A nanobody against a PqqD family protein

The surface this nanobody covers belongs to a PqqD family protein from Alphaproteobacteria, and consists of a beta strand, the loop after it and the face of a nearby helix. All binding effects described here are computed predictions, as are the structures, and none is measured.

Target sequence: MPNAPISESSTSSRNPALIATEVDGEVVMMHLDLGRYFGLDSIATDIWKRLETPMTFAALIDGLQADYEAERAVIAADVARLLAEMADKGLVALG

Starting nanobody: QVQLVESGGGLVQPGRSLRLSCAASGYISIIDDMAWYRQAPGKQRELVASITVVGITNYADSVKGRFTISRDNGKNTVYLQMNSLKPEDTAVYYCNVEYEDYWGQGTQVTVSS

A model of the two together, with the target as the first chain:
């Protein structure tokens, strides 16, 4: 599957091979297939929580824009970078 | 971008101890395993110790029982307590975020009479 740029209609979803828990408001997870652990900061935790069900990039940005004081283009750039990092680490799948 | 700064190296006699620290700066949204590596002149860089986000550790056989890795996730800091130092531990010690190409400049540890 090619690594395409994230478009507004791209769908992101959690990798089901993860076990996650929350410690002091931040997610800690284990990747069962890789046997690796990851910790998420507050913004990465927020995104991961929103992905309880698959979401399009547009919907994710809309939700974050409602909660954060930043221009949509800035939020979109930051979220795209973070989703790509999460995908590279096997935490999410990008559609 | 992330920058790693090692400290705590120096010149010590065999049998003495040193404690290395490594602090990460910059934005880190996803925390991963951290590790200490070392490289002696003319040798390849080798893993010394690693530690997961949840505190699970792994050590090279040559340092087991003498070195202890620990971390403070709240400060994005990793430590290496080095006891019973031997001349063969002489090297530049680097900290690293595993699976990311984030390396510090290293700190020299020299163990000599």
């Amino acid at each position: 599957m090619p690594n395409a740029p994230i478009s507004e209609s791209s769908t992101s979803s959690r990798n089901p091979a993860l076990i996650a828990t929350e410690v002091d408001g931040e997610v800690v997870m284990m990747h069962l297939d890789l046997g690796r652990y990851f910790g998420l900061d507050s913004i990465a935790t927020d995104i991961w929580k929103r992905l309880e069900t698959p979401m399009t990039f547009a919907a994710l940005i809309d939700g974050l824009q409602a909660d954060y004081e930043a221009e949509r283009a800035v939020i979109a750039a930051d979220v795209a970078r973070l989703l790509a990092e999460m995908a590279d680490k096997g935490l999410v799948a990008l559609g | 971008q992330v920058q790693l700064v090692e400290s705590g190296g120096g010149l010590v006699q065999p049998g003495r101890s040193l404690r290395l620290s490594c602090a990460a700066s910059g934005y880190i949204s996803i925390i991963d395993d951290m590790a200490w590596y070392r490289q002696a002149p003319g040798k390849q860089r080798e893993l010394v110790a690693s530690i997961t986000v949840v505190g699970i550790t792994n050590y090279a056989d040559s340092v087991k029982g003498r070195f202890t890795i620990s971390r403070d996730n709240g400060k994005n800091t990793v430590y290496l307590q080095m006891n019973s130092l031997k001349p063969e531990d002489t090297a530049v010690y680097y900290c690293n975020v595993e699976y990311e190409d984030y390396w510090g400049q290293g700190t020299q540890v020299t163990v000599s009479s």

Residues are numbered sequentially along each chain, without an antibody numbering scheme. On the target, the strand carries R36, Y37, F38, G39 and L40, the loop D41, and the helix L82, E85, M86 and K89. The binder's CDR1 runs along the strand and reaches the helix, CDR2 gathers around the target's Y37, and CDR3 approaches its R36 and K89. Each design is built from the current lead and compared with it, beginning with the starting nanobody.

What does I30D/V54G do? The binder's I30, in CDR1, nestles among the target's F38, L40, L82, E85, M86, K89 and L91, while V54, in CDR2, rests on the target's Y37. Predicted affinity falls sharply, and the complex cannot be modelled reliably. Putting a charge in a largely oily pocket is probably costly, and glycine has no side chain to offer the ring, but the two effects cannot be separated.

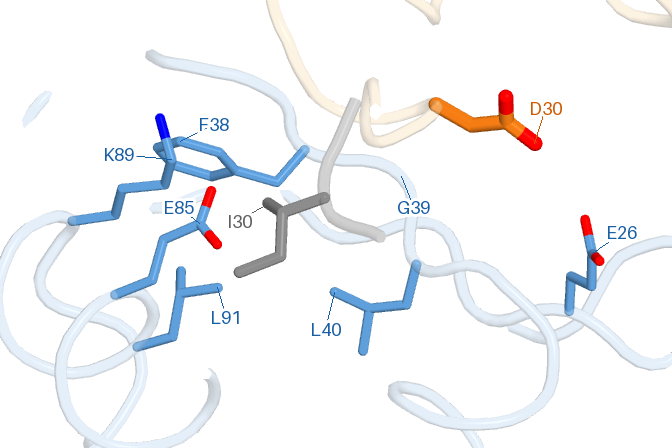
I30D laid onto the earlier pose near the target's F38, L40 and E85, with the old side chain gray, the new one orange and target residues blue. The close-ups each come from a single predicted structure, whose polar contacts are dashed; some don't hold up in repeat predictions, and the text doesn't count them.

How does I30L/V54Y fare? It replaces the same pocket isoleucine and the same valine on the target's Y37. The predicted loss of affinity is again large, with no dependable pose. Leucine is just as oily but branches differently, so shape may matter in the pocket, or tyrosine may be too bulky at 54.

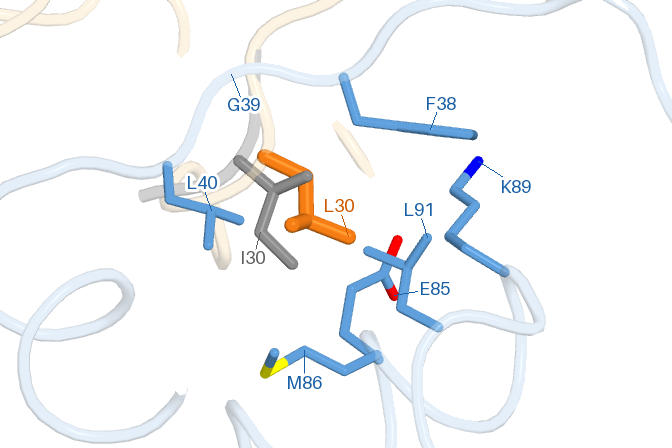
I30L among the target's F38, L40, M86 and L91.

What happens with D33V/T52I? The binder's D33, in CDR1, grazes the target's Y37, and T52, in CDR2, lies against it. Predicted affinity drops steeply and the binder's placement becomes uncertain. Both substitutions remove a polar group, so extra oiliness around this ring may be no help in itself.

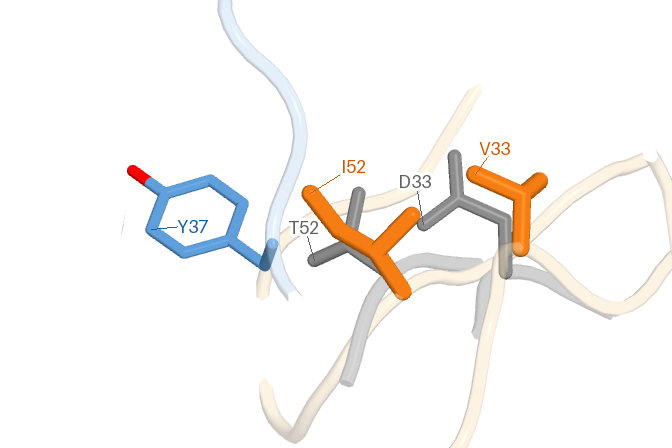
T52I and D33V laid onto the earlier pose beside the target's Y37.

What about T52H alone? This exchanges the threonine against the target's Y37 for a ring. Predicted affinity falls, and no trustworthy pose emerges. The space beside the tyrosine may suit a compact side chain better than histidine.

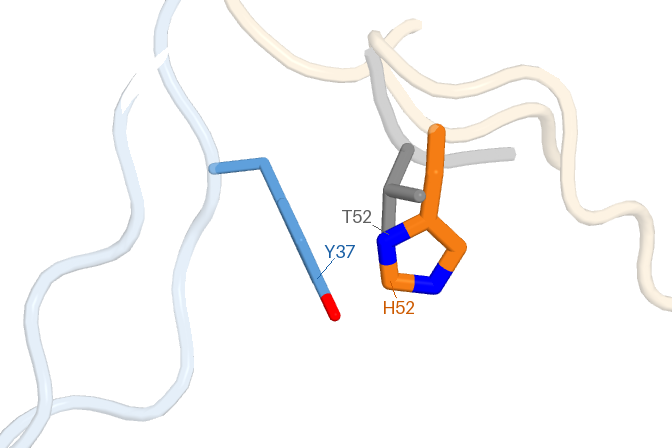
T52H beside the target's Y37.

What follows from S29D/I30M? The binder's S29, in CDR1, hydrogen-bonds to the target's D41, both backbone to backbone and through a further bond, and I30 fills the pocket. The result is a large fall in predicted affinity and an unresolved binding mode. An aspartate facing D41 could be repelled, and flexible methionine may fill the pocket less snugly.

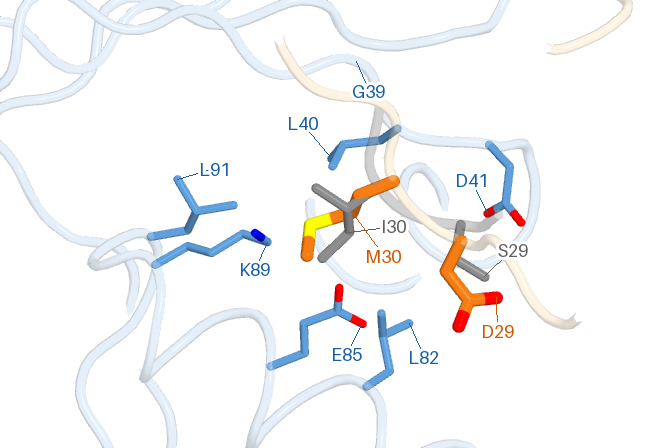
I30M and S29D near the target's L40, D41 and L82.

How does the interface respond to I31P/T52M? The binder's I31, in CDR1, lies over the target's G39 and shares a backbone hydrogen bond with it, while T52 touches the target's Y37. Predicted affinity falls a long way, leaving no credible model of the complex. Proline lacks an amide hydrogen and may disrupt the backbone pairing, though the long methionine could also contribute.

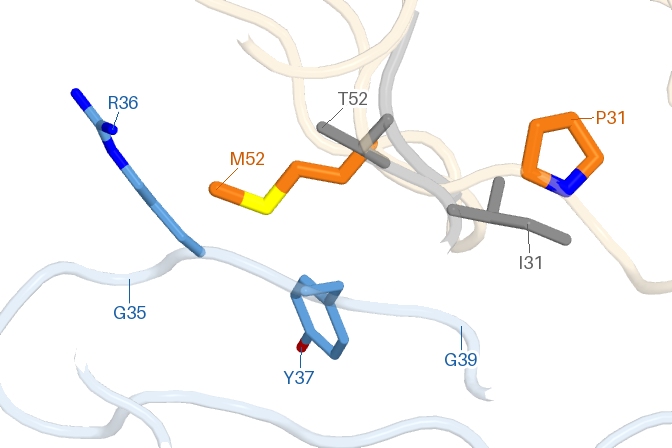
T52M and I31P near the target's Y37 and G39.

What does I30Q do by itself? Only the isoleucine between the target's strand and helix changes. Predicted affinity plunges, and the pose is uncertain. This isolates position 30, and suggests that a polar amide is a poor replacement for a branched hydrocarbon against the target's F38, L40 and L91.

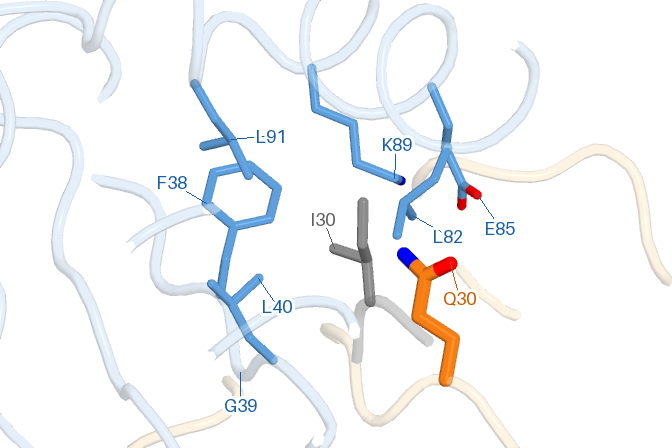
I30Q laid onto the earlier pose among the target's F38, L40, L82 and L91.

And V53I/V54A? In CDR2, the binder's V53 contacts the target's Y37 and F38, and V54 contacts Y37. Predicted affinity declines, with no reliable placement to inspect. One side chain grows and the other shrinks, and either could spoil a close fit around the rings.

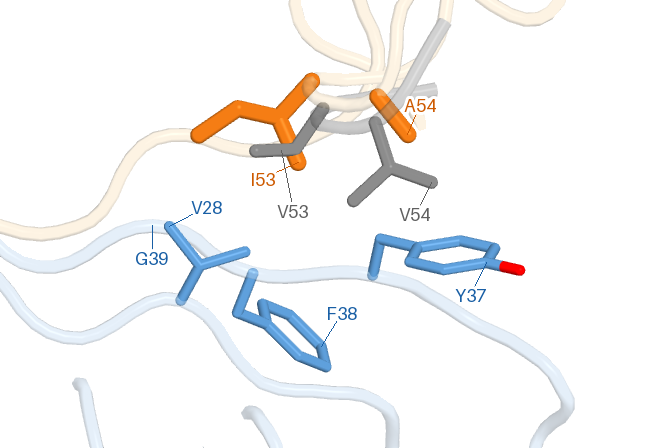
V53I and V54A near the target's Y37 and F38.

What comes of D32S/Y99E? The binder's D32, in CDR1, forms salt bridges with the target's R36 and K89 and touches F38, while Y99, in CDR3, leans on R36. Predicted affinity rises, and this design becomes the current lead. S32 keeps the F38 contact without the bridges, E99 only brushes R36, and the binder's E100 also loses its bridge to K89. Meanwhile the binder's D33 settles against the target's Y37 and hydrogen-bonds to its backbone. That closer fit may outweigh the lost charge pairs, but neither substitution can be credited alone.

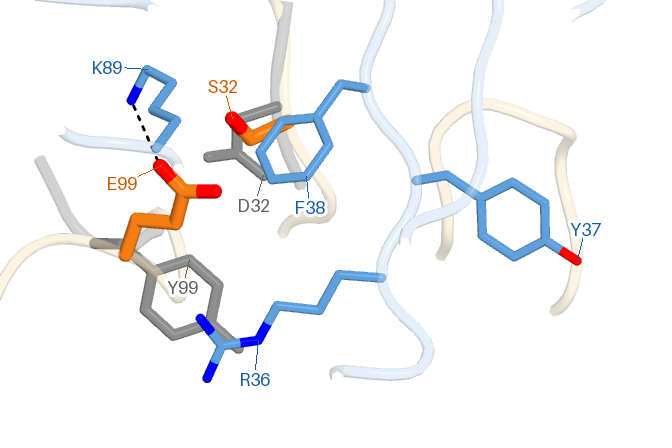
D32S and Y99E near the target's R36, F38 and K89.

What is the effect of S29L? The binder's serine makes the hydrogen bonds to the target's D41. Predicted affinity falls heavily, and the binder finds no convincing position. Leucine has no hydroxyl and sets a bulky, oily group beside a carboxylate, so a small hydrogen-bonding residue probably suits this spot better.

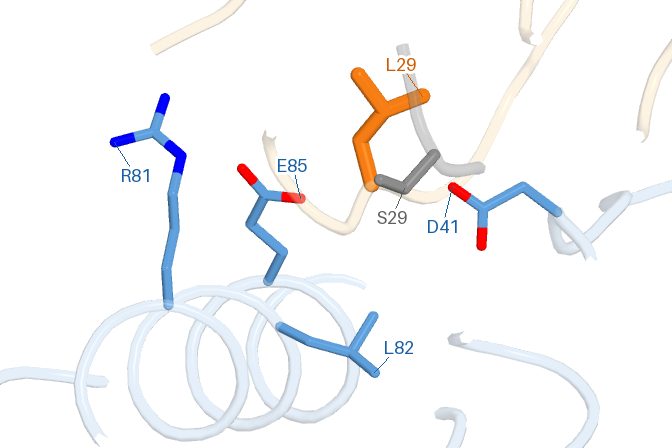
S29L near the target's D41, R81 and E85.

How does Y27N/D33Y compare? In the current lead, the binder's Y27, in CDR1, hydrogen-bonds to the target's D41, and D33 holds the target's Y37 by contact and by a bond to its backbone. Predicted affinity goes down. N27 makes no lasting contact, and Y33 merely skims the target's R36. Two polar attachments disappear, which probably accounts for the decline.

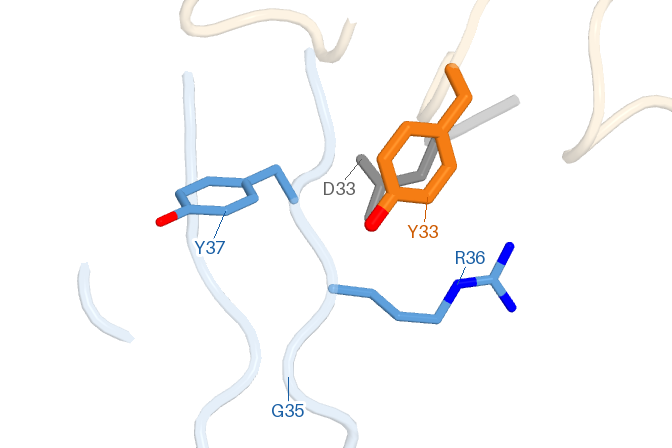
D33Y near the target's G35, R36 and Y37.

What about D33V/E99G? The binder's D33 is bonded to the backbone of the target's Y37, whereas E99 has only a faint contact with the target's R36. Predicted affinity falls markedly, and the pose cannot be trusted. Valine's side chain cannot hydrogen-bond, making position 33 the likelier cause, although the pair does not prove it.

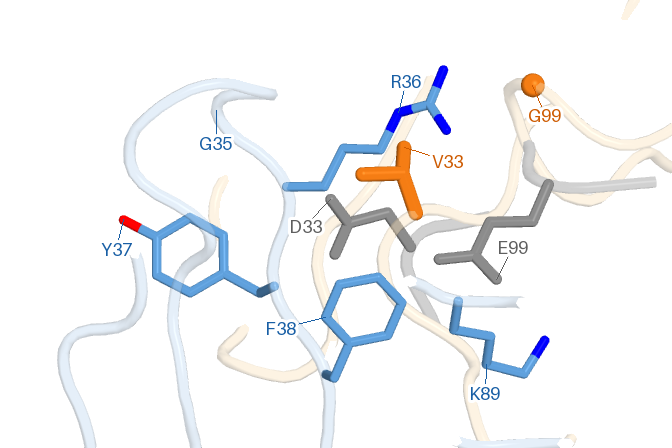
D33V and E99G laid onto the earlier pose near the target's R36, Y37 and F38.

Where does T52I/E99K lead? It replaces the binder's threonine on the target's Y37 and its glutamate near the target's R36. There is a steep fall in predicted affinity, with no settled pose. Isoleucine may crowd the tyrosine, and lysine brings a positive charge toward the arginine.

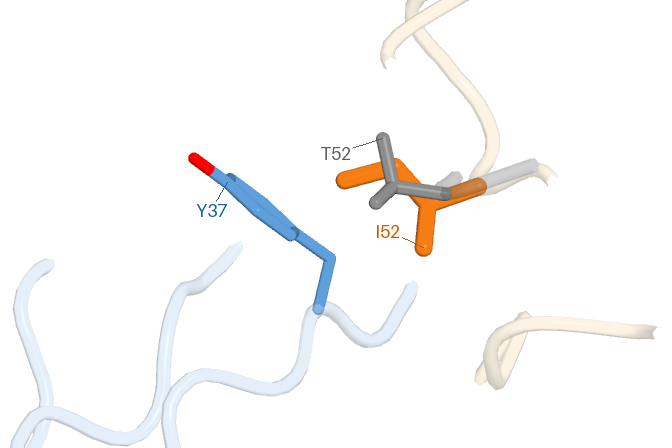
T52I laid onto the earlier pose beside the target's Y37.

What does I31H/V53H do? The binder's I31 pairs with the target's G39, and V53 sits against the target's Y37 and F38. Predicted affinity drops far below that of the current lead, and the arrangement is unclear. Two polar rings may fit poorly where branched side chains lay close to the strand.

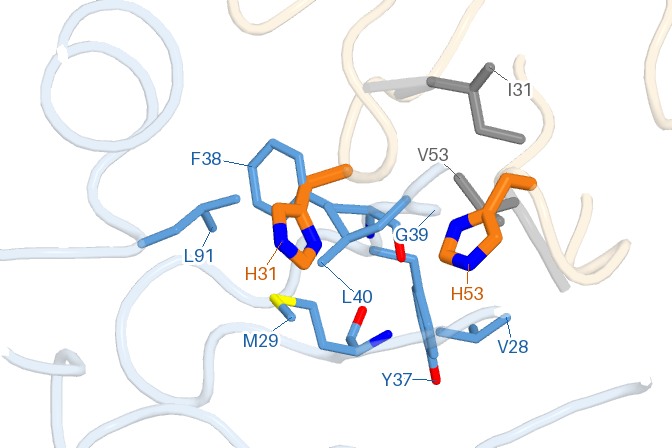
V53H and I31H laid onto the earlier pose near the target's Y37, F38 and G39.

How does D33I/V53I turn out? Both original binder residues touch the target's Y37, with D33 also bonding to its backbone and V53 reaching F38. Predicted affinity falls sharply, again without a dependable structure. Isoleucine cannot supply the aspartate's hydrogen bond, and the extra carbon at 53 may add crowding.

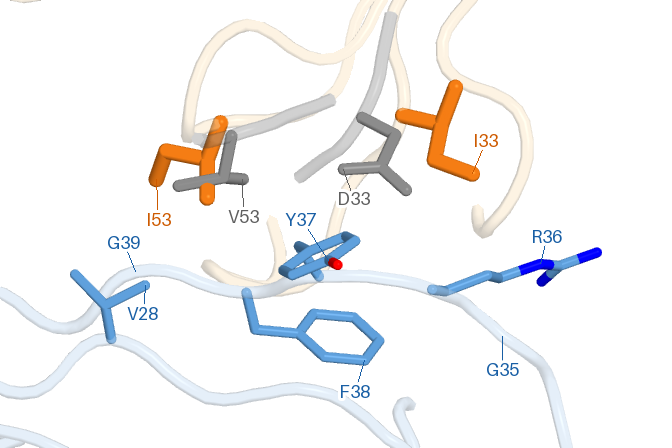
V53I and D33I laid onto the earlier pose near the target's R36, Y37 and F38.

What happens with S32E? The binder's serine at this position touches only the target's F38. Predicted affinity rises, making this the current lead. E32 keeps that contact, lies along the target's K89 and forms a salt bridge with it, and the binder's Y27 draws closer to the target's D41. The starting aspartate also bridged to K89, so the advantage may come from glutamate's length, which lets it rest against the lysine while pairing with its charge.

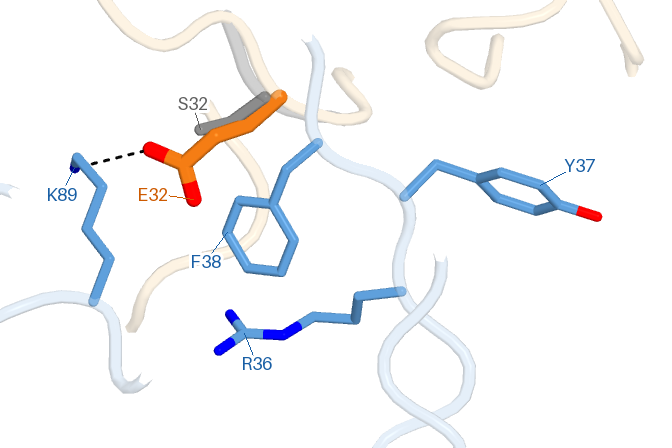
S32E near the target's F38 and K89.

What does I31T/E32F bring? The binder's I31 lies over the target's G39, backbone bonded to backbone, and E32 contacts the target's F38 and bridges to K89. Predicted affinity falls. T31 keeps the backbone pairing and adds a hydrogen bond to the G39 backbone, while F32 touches F38 and K89 but cannot form a salt bridge. The binder's I30 loses contact with F38, and its Y27 leaves the target's D41 for E85, D88 and K89. The missing charge pair and this rearrangement plausibly outweigh the new bond.

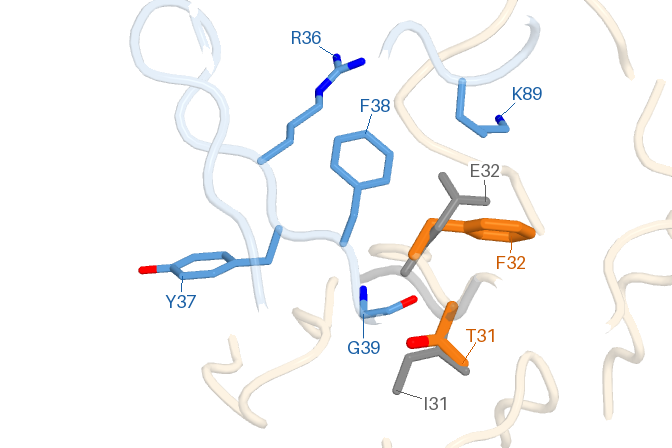
E32F and I31T near the target's F38, G39 and K89.

And I30H/E32D? The binder's I30 occupies the pocket, and E32 spans the target's F38 and K89. Predicted affinity suffers a large fall, and no reliable pose remains. Aspartate at 32 was compatible with the starting interface, so suspicion rests mainly on the polar histidine in the oily pocket.

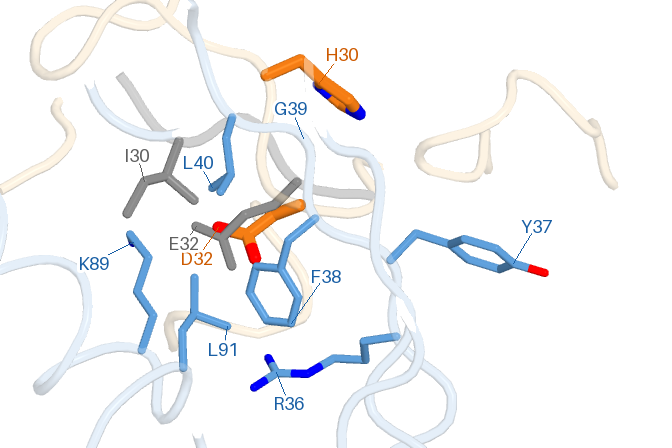
I30H and E32D laid onto the earlier pose near the target's F38, L40 and K89.

What is the outcome of I31T/E99G? The binder's I31 covers and pairs with the target's G39, and E99 lightly touches the target's R36. Predicted affinity rises, and the design takes over as the current lead. T31 retains the backbone pairing and adds its hydrogen bond to the G39 backbone, this time with E32 in place, while G99 stays marginal to R36. The added bond is a plausible reason, though neither substitution is tested alone.

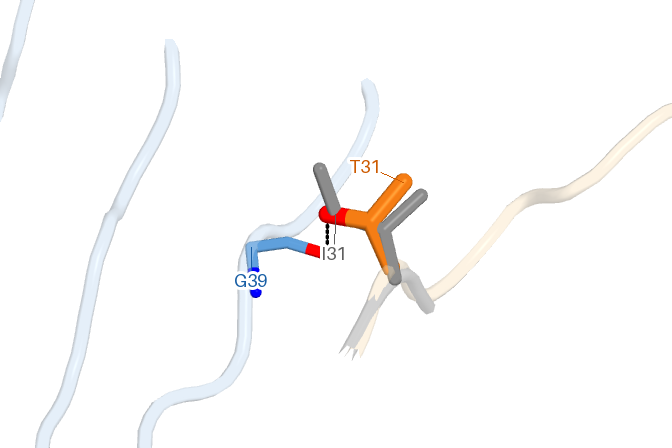
I31T beside the target's G39.

That design is the best overall. It differs from the start by I31T/D32E/Y99G, with much higher predicted affinity and a confidently modelled interface.

Final nanobody: QVQLVESGGGLVQPGRSLRLSCAASGYISITEDMAWYRQAPGKQRELVASITVVGITNYADSVKGRFTISRDNGKNTVYLQMNSLKPEDTAVYYCNVEGEDYWGQGTQVTVSS

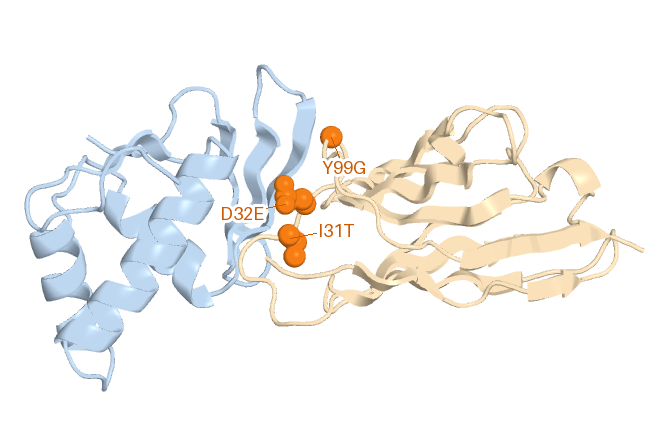
The whole final complex, with the target pale blue, the binder pale orange and the side chains that differ from the start as orange spheres.

What, then, does this target want from a binder? The predictions favor a CDR1 that follows the target's strand closely. Isoleucine at 30 fills the pocket by the target's F38, L40, M86 and L91, with hydrogen-bonding residues around it: Y27 and S29 for the target's D41, T31 for the backbone of G39, and D33 for the backbone of Y37. Glutamate at 32 supplies both reach and a negative charge for the target's K89. In CDR2, the compact T52, V53 and V54 are favored around the target's Y37. CDR3 seems to contribute less, with a backbone hydrogen bond between the binder's E98 and the target's R36, and no side chain needed at 99.

The predictions argue against a polar residue at 30, leucine at 29, oily or aromatic replacements at 33, and larger side chains in the CDR2 cluster. Even leucine and methionine at 30 appear only in designs with much lower predicted affinity. Many of these warnings rest on paired substitutions and uncertain poses, so the firmest are those isolated by I30Q, S29L and T52H.